# Design review: a 64-residue minibinder against a DUF1893 domain-containing protein

The target is a DUF1893 domain-containing protein from Bacteroidales; the sequence shown may be one domain of it.

Target sequence: MEHLIKQLREGGYSCVIRQGGVIRTFTERGVNDLYRLLSEEPEFLRNAEVADKVIGKAAAAIMAIGGVKKVHTGVISESAYDLLVRSGIEISFDKKVAYIINRTQTDRCPLEKLCADASTPQECIPLIDAFIKKQKKLLHV

Starting binder sequence: SEILMKMSSEELTERLLDFLEVLKVYGTNLPYTEEMIKAMSIEEKRDLYREFARILREAIAASN

A model of the two together, with the target as the first chain:
């Protein structure tokens, strides 16, 4: 885990994942990379170790469904923390916050609202899928 | 751009509103209302679509 955290901080990545002997790095915001992995390369998430900058409930749900073993994050929301703990995922963090707040600090990040009414990771997945599909449709022109 | 040119004015409105919702997920709040968008000509809506698509691609690519 320490090696992944070091790569995250030094490389300017949003997320670093180790599965078996393989390390991959990611720079995109939101849940796009995690959802792509879950959908297209689910075996890479299984028993993986994840170092991330900021984890909200949607990201935590994907990690839980993917079977991630261990997570470290700079910032985690209370609902994401609870979800990871209930899923039996080892979690460490620098800071836990009630909600992930938007950059202007004027409201909750809308991604935090996406899964607000879902109780389980399984309930989150259809909501995340709908968001990703909408995003893809908008850009396919 | 062929898909963009084939969309009706109503479909463009619907998609522009979807852009606003998706961009909020990335922390971007643009100063457009449904009424402002509905009032636009079809060509104004196409221009806005291109701008919103550019902004969204940049938001997705940003790591901070």
């Amino acid at each position: 885990m320490e090696h992944l955290i070091k790569q995250l901080r030094e490389g300017g990545y949003s997320c670093v994942i180790r599965q078996g002997g393989v390390i991959r790095t990611f720079t995109e915001r939101g849940v796009n990379d995690l959802y792509r992995l879950l959908s297209e390369e689910p075996e890479f998430l299984r028993n993986a170790e994840v170092a991330d900058k900021v984890i909200g409930k949607a990201a935590a749900a994907i990690m839980a469904i993917g079977g991630v073993k261990k997570v470290h994050t700079g910032v985690i929301s209370e609902s994401a923390y609870d979800l990871l703990v209930r899923s039996g995922i080892e979690i460490s963090f620098d800071k836990k916050v009630a909600y992930i707040i938007n950059r202007t600090q004027t409201d909750r990040c809308p991604l935090e609202k996406l899964c607000a009414d879902a109780s389980t990771p399984q309930e989150c997945i259809p909501l995340i899928d709908a968001f990703i599909k909408k995003q893809k449709k908008l850009l396919h022109v | 751009s062929e898909i963009l040119m084939k969309m009706s004015s109503e479909e463009l409105t619907e998609r522009l509103l979807d852009f606003l919702e998706v961009l909020k997920v990335y922390g971007t709040n643009l100063p457009y209302t449904e009424e402002m968008i509905k009032a636009m000509s079809i060509e104004e809506k196409r221009d806005l679509y291109r701008e919103f698509a550019r902004i969204l691609r940049e938001a997705i690519a940003a790591s901070n």

Every structure and outcome here is computed: a structure prediction model scores the interface and that score decides each verdict, with no assay behind it. Whether any of these designs binds in reality is unknown.

## The site and the starting design

The target offers a greasy, positively charged surface. Its C-terminal helix supplies Phe131, Lys134, Gln135, Lys137, Leu138 and Leu139, followed by the tail residues His140 and Val141. Beside it lie Pro110, Leu111, Lys113 and Leu114, and at the edge are the loops holding Arg29, Gly30 and Arg103.

The binder meets this surface mainly with helices 2 and 4. On helix 2, Asp18 forms a salt bridge with target Lys134, Phe19 sits against Leu138, Val22 and Val25 cover nonpolar surface including Phe131, and Tyr26 touches Phe131 while hydrogen bonding to Asn32 and Gln135. On helix 4, the Tyr49 side chain hydrogen bonds to the backbone of Leu138, Leu56 and Arg57 meet Leu139, and Ile60 lies near Gln135. Ile3, on helix 1, covers His140 and Val141.

Each step below edits the working design, the best one so far.

## Step 1: M7E and Y26E

M7E changes a loop residue near target Val141, and Y26E changes the helix 2 tyrosine. Together they are predicted to be severely damaging, so the working design stays as it is. Tyr26 had joined an aromatic contact with Phe131 to hydrogen bonds with Asn32 and Gln135. With both glutamates in place, the model no longer places either residue reliably at the interface. A likely factor is the loss of the aromatic ring at 26, but the two edits cannot be separated.

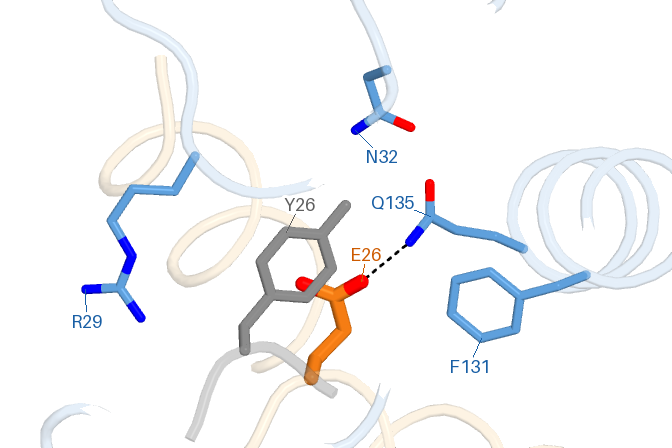
Close-up of Y26E, with the old side chain in gray, the new one in orange and target residues Arg29, Asn32, Phe131 and Gln135 in blue. Each close-up shows one of several predicted models, with close polar atoms joined by dashes; the text counts only contacts that most of the models share.

## Step 2: Y26W and R57V

Y26W keeps an aromatic ring on helix 2, while R57V shortens a helix 4 side chain beside target Leu139. The pair is predicted to destabilize the complex, and neither edit is kept. Trp26 still hydrogen bonds to Gln135 and now lies against Arg29, but it gives up Phe131 and Asn32. Val57 loses the arginine's hydrogen bond to the backbone of Leu139 and most of its contact there; valine has no polar group in its side chain to replace that bond. The blame may lie with either edit or both.

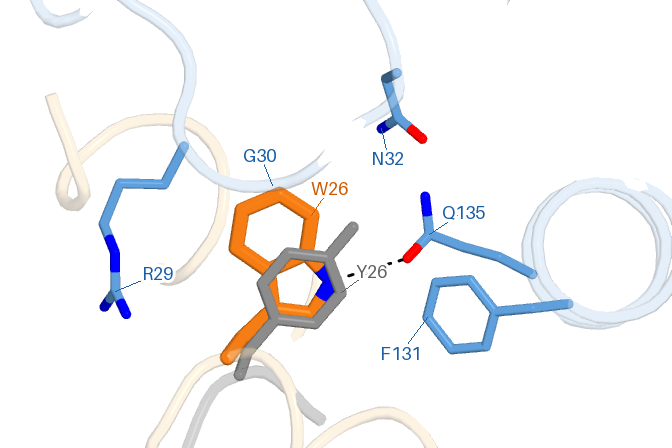
Close-up of Y26W near target residues Arg29, Gly30, Asn32, Phe131 and Gln135.

## Step 3: D18N and V22L

Both edits are on helix 2: D18N removes a negative charge and V22L lengthens a nonpolar side chain. Together they are predicted to be tolerated, with no clear gain, so the working design is unchanged. Asn18 still touches Lys134 and Leu138 but, being neutral, cannot keep the salt bridge with Lys134. Leu22 stays on Phe131 and exchanges Lys134 and Leu138 for Gln135. The binder also shifts, bringing Tyr26 and Ser63 against Pro110, which may offset what is lost.

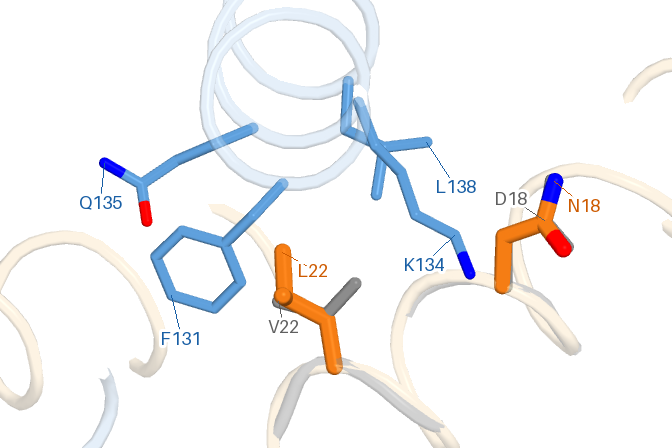
Close-up of D18N and V22L, with the old binder laid onto the new pose, near target residues Phe131, Lys134, Gln135 and Leu138.

## Step 4: Y49L

Y49L replaces the helix 4 tyrosine with a purely nonpolar side chain. It is predicted to diminish binding, and Tyr49 stays. Leu49 keeps the contact with target Val141 but loses the hydrogen bond to the backbone of Leu138, which leucine's side chain cannot make. The binder shifts as well: Leu4 reaches Val141 and Leu56 reaches Leu138, while Ile3 leaves the tail and Arg15 drops its hydrogen bond to the backbone of Lys137.

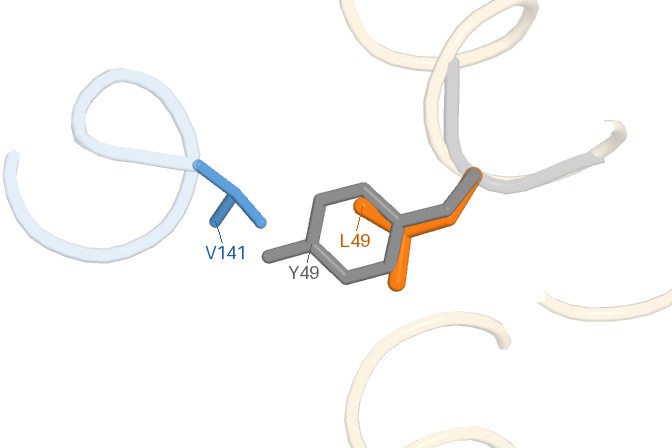
Close-up of Y49L, with the old binder laid onto the new pose, near target residue Val141.

## Step 5: Y49I

Y49I tests a branched nonpolar side chain at the same position. The complex is again predicted to be destabilized, and the edit is dropped. Ile49 also rests on Val141 without the hydrogen bond to Leu138's backbone. Ile60 gains Leu139, but Ile3 loses Val141, Val25 loses Leu111 and Arg15 loses its bond to the backbone of Lys137. As with leucine, nonpolar contact alone does not appear to make up for the missing polar group.

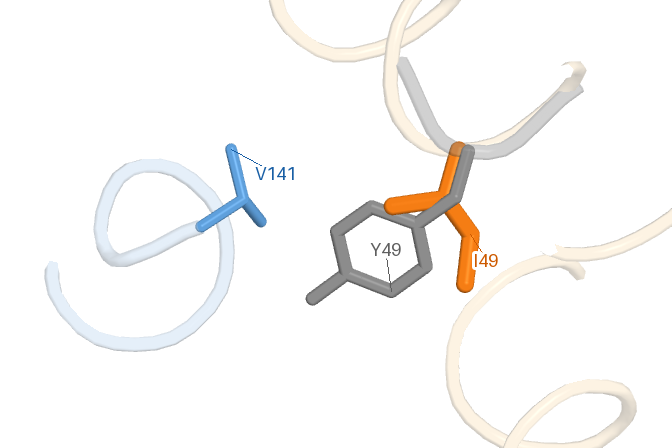
Close-up of Y49I, with the old binder laid onto the new pose, near target residue Val141.

## Step 6: Y26G

Y26G strips the side chain from position 26. This is predicted to be severely damaging, and the tyrosine remains. Only a marginal contact with target Cys109 is left where Tyr26 had engaged Phe131, Asn32 and Gln135. Nearby, Val25 loses Leu111, and Ile60 loses Glu28 and its backbone pairing with Arg29. A new hydrogen bond from Ser1 to the backbone of Val141 does not compensate. Being a lone edit, this points to the tyrosine side chain itself as important in the model.

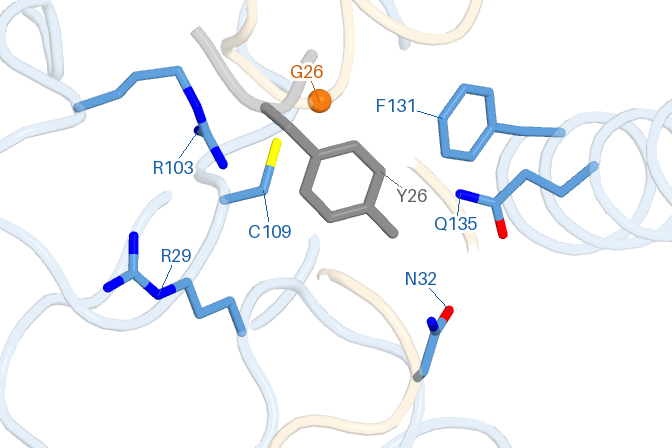
Close-up of Y26G near target residues Arg29, Asn32, Arg103, Cys109, Phe131 and Gln135.

## Step 7: Y26F and A61E

Y26F removes only the tyrosine's hydroxyl, and A61E places a negative charge near the end of helix 4. The pair is predicted to be tolerated, but it does not replace the working design. Phe26 loses the hydrogen bonds to Asn32 and Gln135, yet keeps its contacts with Phe131 and Gln135 and adds Pro110. Glu61 only grazes Arg103 here. The retained aromatic ring may explain why so little changes, though the binder shifts and A61E could be masking a cost.

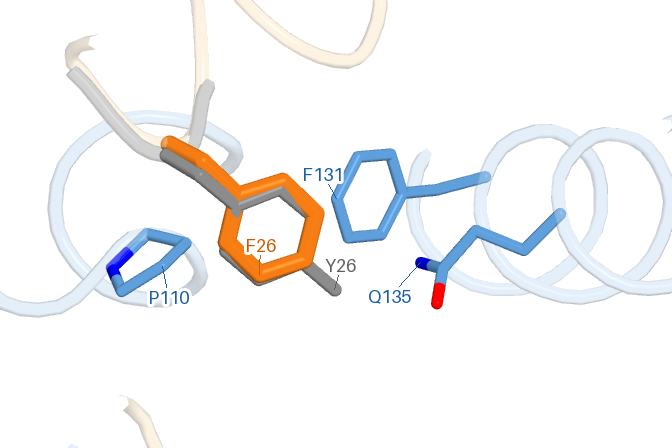
Close-up of Y26F, with the old binder laid onto the new pose, near target residues Pro110, Phe131 and Gln135.

## Step 8: F19W

F19W swaps one aromatic residue on helix 2 for a larger one. The model predicts severe damage, so Phe19 is retained. Phe19 had rested against target Leu138; Trp19 is not placed with any confidence. Its extra bulk may be hard to accommodate, but without a reliable pose the contacts cannot confirm that.

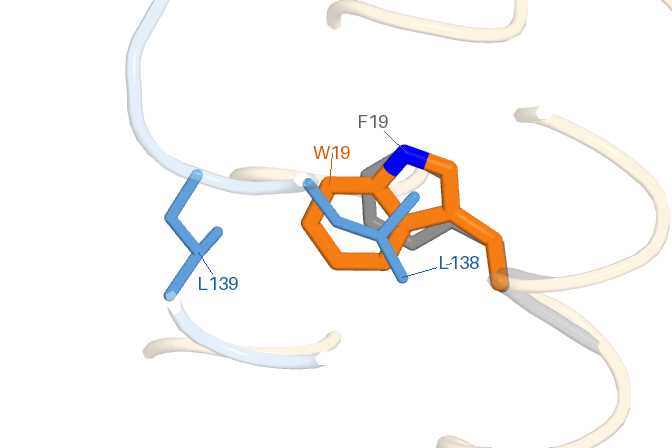
Close-up of F19W, with the variant laid onto the earlier design's pose, near target residues Leu138 and Leu139.

## Step 9: L56I

L56I rearranges a nonpolar side chain on helix 4 without changing its size. It is predicted to be tolerated, and the working design keeps leucine. Ile56 still covers target Leu139, Phe19 gains that same residue, and Val22 lets go of Leu138. The similar size and polarity of the two side chains plausibly account for the small effect.

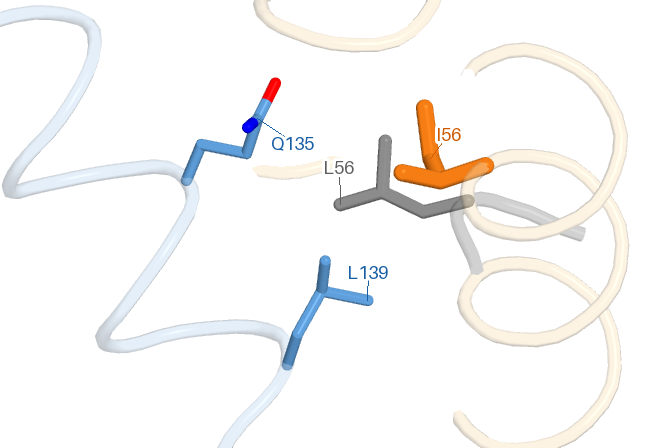
Close-up of L56I near target residues Gln135 and Leu139.

## Step 10: A61I and N64D

A61I enlarges a nonpolar residue on helix 4, and N64D adds a negative charge at the C-terminal residue. The combination is predicted to be tolerated, leaving the working design in place. Ile61 makes only slight contact with target Arg103, while the backbone of Asp64 hydrogen bonds to it. The binder shifts: Tyr26 and Ser63 reach Pro110, but Tyr26 loses Asn32, Val25 loses Leu111 and Arg57 loses its bond to Leu139's backbone. These gains and losses may roughly cancel.

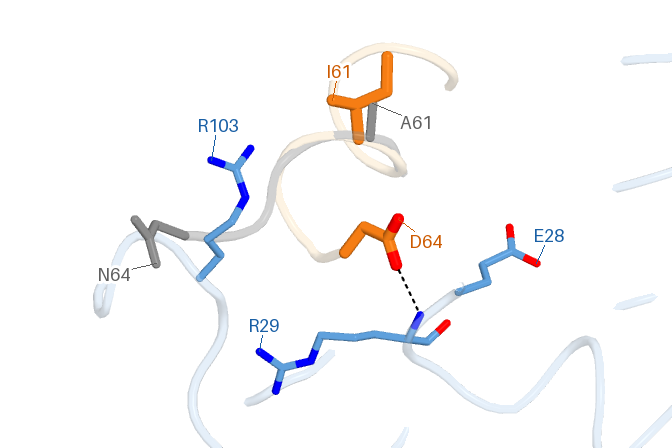
Close-up of A61I and N64D, with the old binder laid onto the new pose, near target residues Glu28, Arg29 and Arg103.

## Step 11: A61E and N64Y

A61E puts an acid on helix 4, and N64Y puts an aromatic side chain at the C-terminus. Together they are predicted to boost binding, and both are carried forward. Where Ala61 and Asn64 had made little contact, Glu61 forms salt bridges with target Arg29 and Arg103, and Tyr64 covers Arg29, Gly30, Pro110 and Leu111 while its backbone hydrogen bonds to both arginines. Opposite charge offers a simple reason for Glu61's new role. The binder shifts too, and the two contributions cannot be separated.

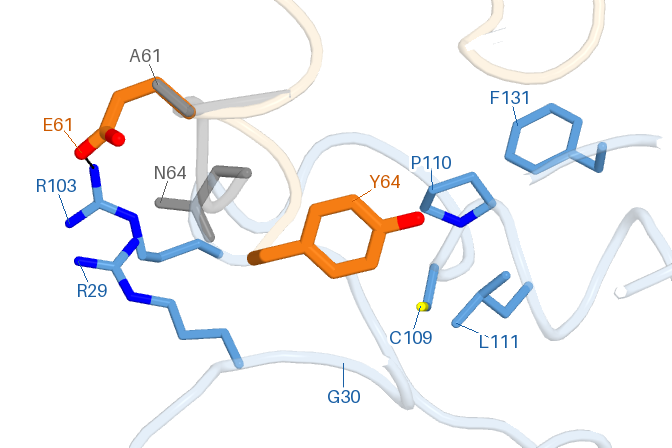
Close-up of A61E and N64Y, with the old binder laid onto the new pose, near target residues Arg29, Gly30, Arg103, Cys109, Pro110, Leu111 and Phe131.

## Step 12: Y49Q and L56R

Y49Q and L56R both place more polar side chains on helix 4. The pair is predicted to be severely damaging, and the working design, now carrying Glu61 and Tyr64, is unchanged. Tyr49's bond to the backbone of Leu138 and Leu56's contact with Leu139 are both gone, and neither new residue is placed reliably. Arginine's charge is a poor match for the nonpolar surface of Leu139, though Y49Q may be just as responsible.

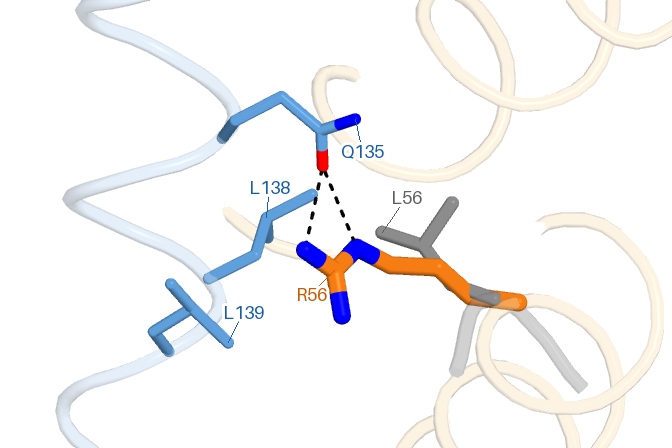
Close-up of L56R near target residues Gln135, Leu138 and Leu139.

## Step 13: Y49T and L56V

Y49T and L56V shorten two neighboring contact residues on helix 4. They are predicted to be strongly damaging together, and neither is adopted. Thr49 has only a faint contact with target Val141 and lacks the hydrogen bond to Leu138's backbone, whereas Val56 still covers Leu139. Arg15 also loses its bond to the backbone of Lys137. The smaller reach of threonine is a plausible contributor, but the pairing leaves the share of each edit open.

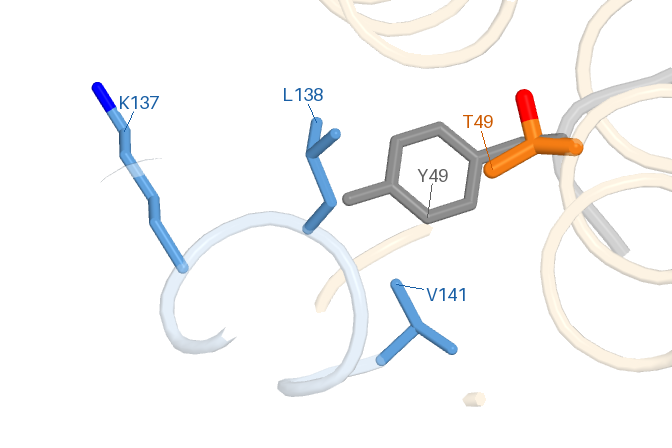
Close-up of Y49T near target residues Lys137, Leu138 and Val141.

## Step 14: S1Y and L56Y

S1Y adds an aromatic residue at the N-terminus, near target Val141, and L56Y places another on helix 4. This pair, too, is predicted to be severely damaging, so both original residues stay. Leu56 had covered Leu139; in the variant, neither tyrosine has a dependable position. Tyrosine's greater bulk at 56 may be a problem, but S1Y could also contribute.

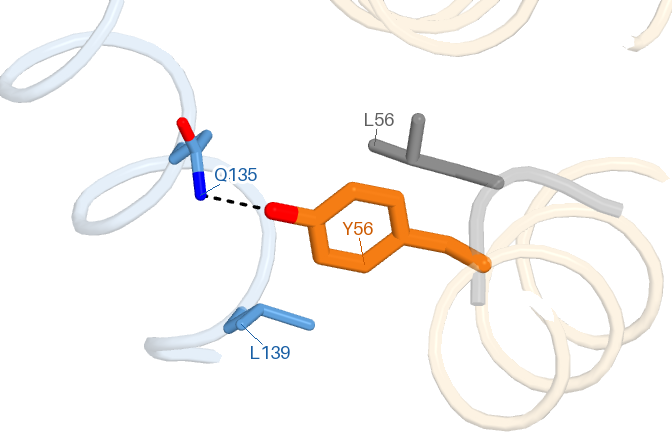
Close-up of L56Y near target residues Gln135 and Leu139.

## Step 15: V25L

V25L lengthens a nonpolar side chain on helix 2. It is predicted to be advantageous, and Leu25 joins the working design. Val25 had touched Pro110 and Phe131; Leu25 keeps Phe131, leaves Pro110 and adds Lys113 and Leu114, while the backbone hydrogen bond to Lys113 persists. Val22 loses Phe131 and Leu138, and Tyr26 loses its nonpolar contact with Gln135. Leucine's longer side chain probably helps it reach the added surface.

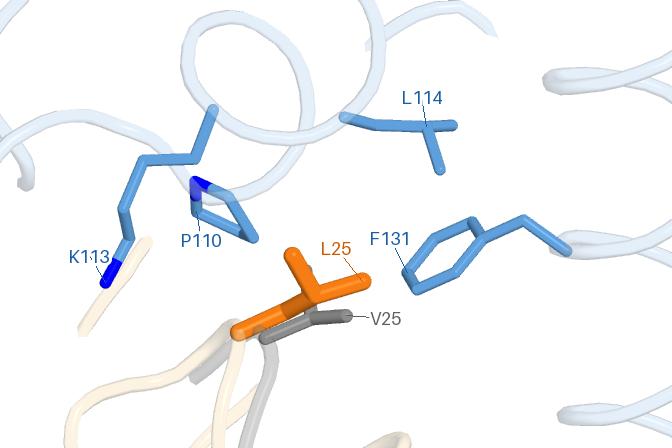
Close-up of V25L near target residues Pro110, Lys113, Leu114 and Phe131.

## Step 16: D18E

D18E lengthens the acidic side chain on helix 2 and keeps its charge. The change is predicted to be tolerated, and the working design retains aspartate. Glu18 still touches target Lys134 and Leu138, but its salt bridge moves from Lys134 to Lys137. Val22 regains Leu138, while Ser63 loses its backbone pairing with Arg103. Preserving a negative charge beside two lysines fits the small net effect.

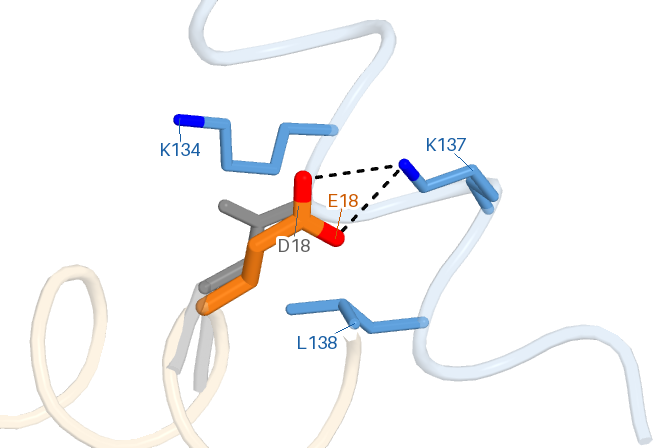
Close-up of D18E near target residues Lys134, Lys137 and Leu138.

## Step 17: Y49W and L56M

Y49W enlarges the aromatic residue on helix 4, and L56M substitutes a more flexible nonpolar one. Together they are predicted to be severely damaging, and neither is kept. Trp49 still meets target Val141 and Met56 still meets Leu139, but the hydrogen bond to Leu138's backbone disappears. Farther along the helix, Glu61 loses its salt bridge with Arg103. Losing these polar links may outweigh the retained nonpolar contacts, although the edits cannot be judged separately.

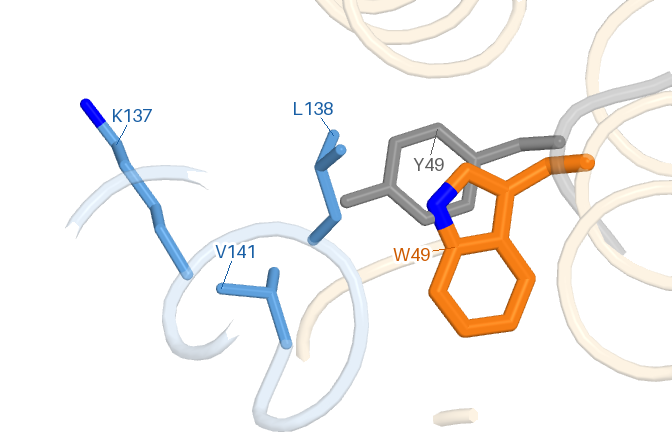
Close-up of Y49W near target residues Lys137, Leu138 and Val141.

## The final design

The best design overall carries V25L, A61E and N64Y, and is predicted to bind far more favorably than the start.

Final binder sequence: SEILMKMSSEELTERLLDFLEVLKLYGTNLPYTEEMIKAMSIEEKRDLYREFARILREAIEASY

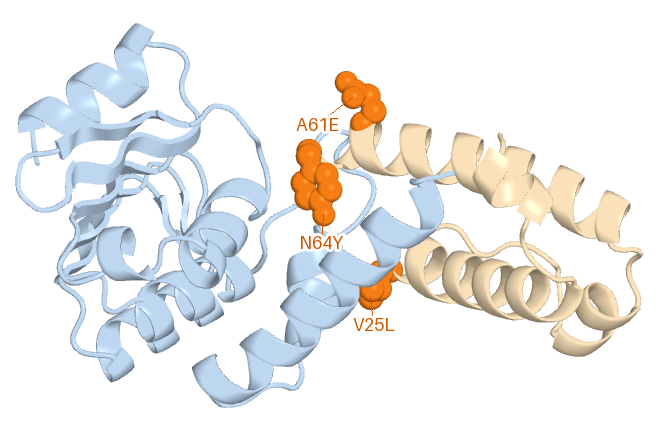
The whole final complex, with the target in pale blue, the binder in pale orange and the side chains that differ from the start shown as orange spheres.

## What this target wants from a binder

The predictions favor a nonpolar and aromatic core on helix 2, set against the target's C-terminal helix. Position 25 favors leucine over valine. Position 26 needs a sizable aromatic side chain: glycine is strongly disfavored, while phenylalanine is tolerated alongside A61E. Keep phenylalanine at 19, where tryptophan fares very badly. At 18, an acid suits the nearby lysines, though asparagine is tolerated alongside V22L.

On helix 4, keep Tyr49. Every replacement tried loses its hydrogen bond to the backbone of Leu138 and scores worse, though only leucine and isoleucine were tested alone. Position 56 favors a medium-sized nonpolar side chain; isoleucine is tolerated, while arginine and tyrosine appear only in damaging pairs and are best avoided.

At the binder's C-terminal end, Glu61 and Tyr64 together are predicted to pay off by engaging Arg29 and Arg103. Treat them as a pair, since Glu61 brings no clear gain when combined with Y26F and neither has been tested alone.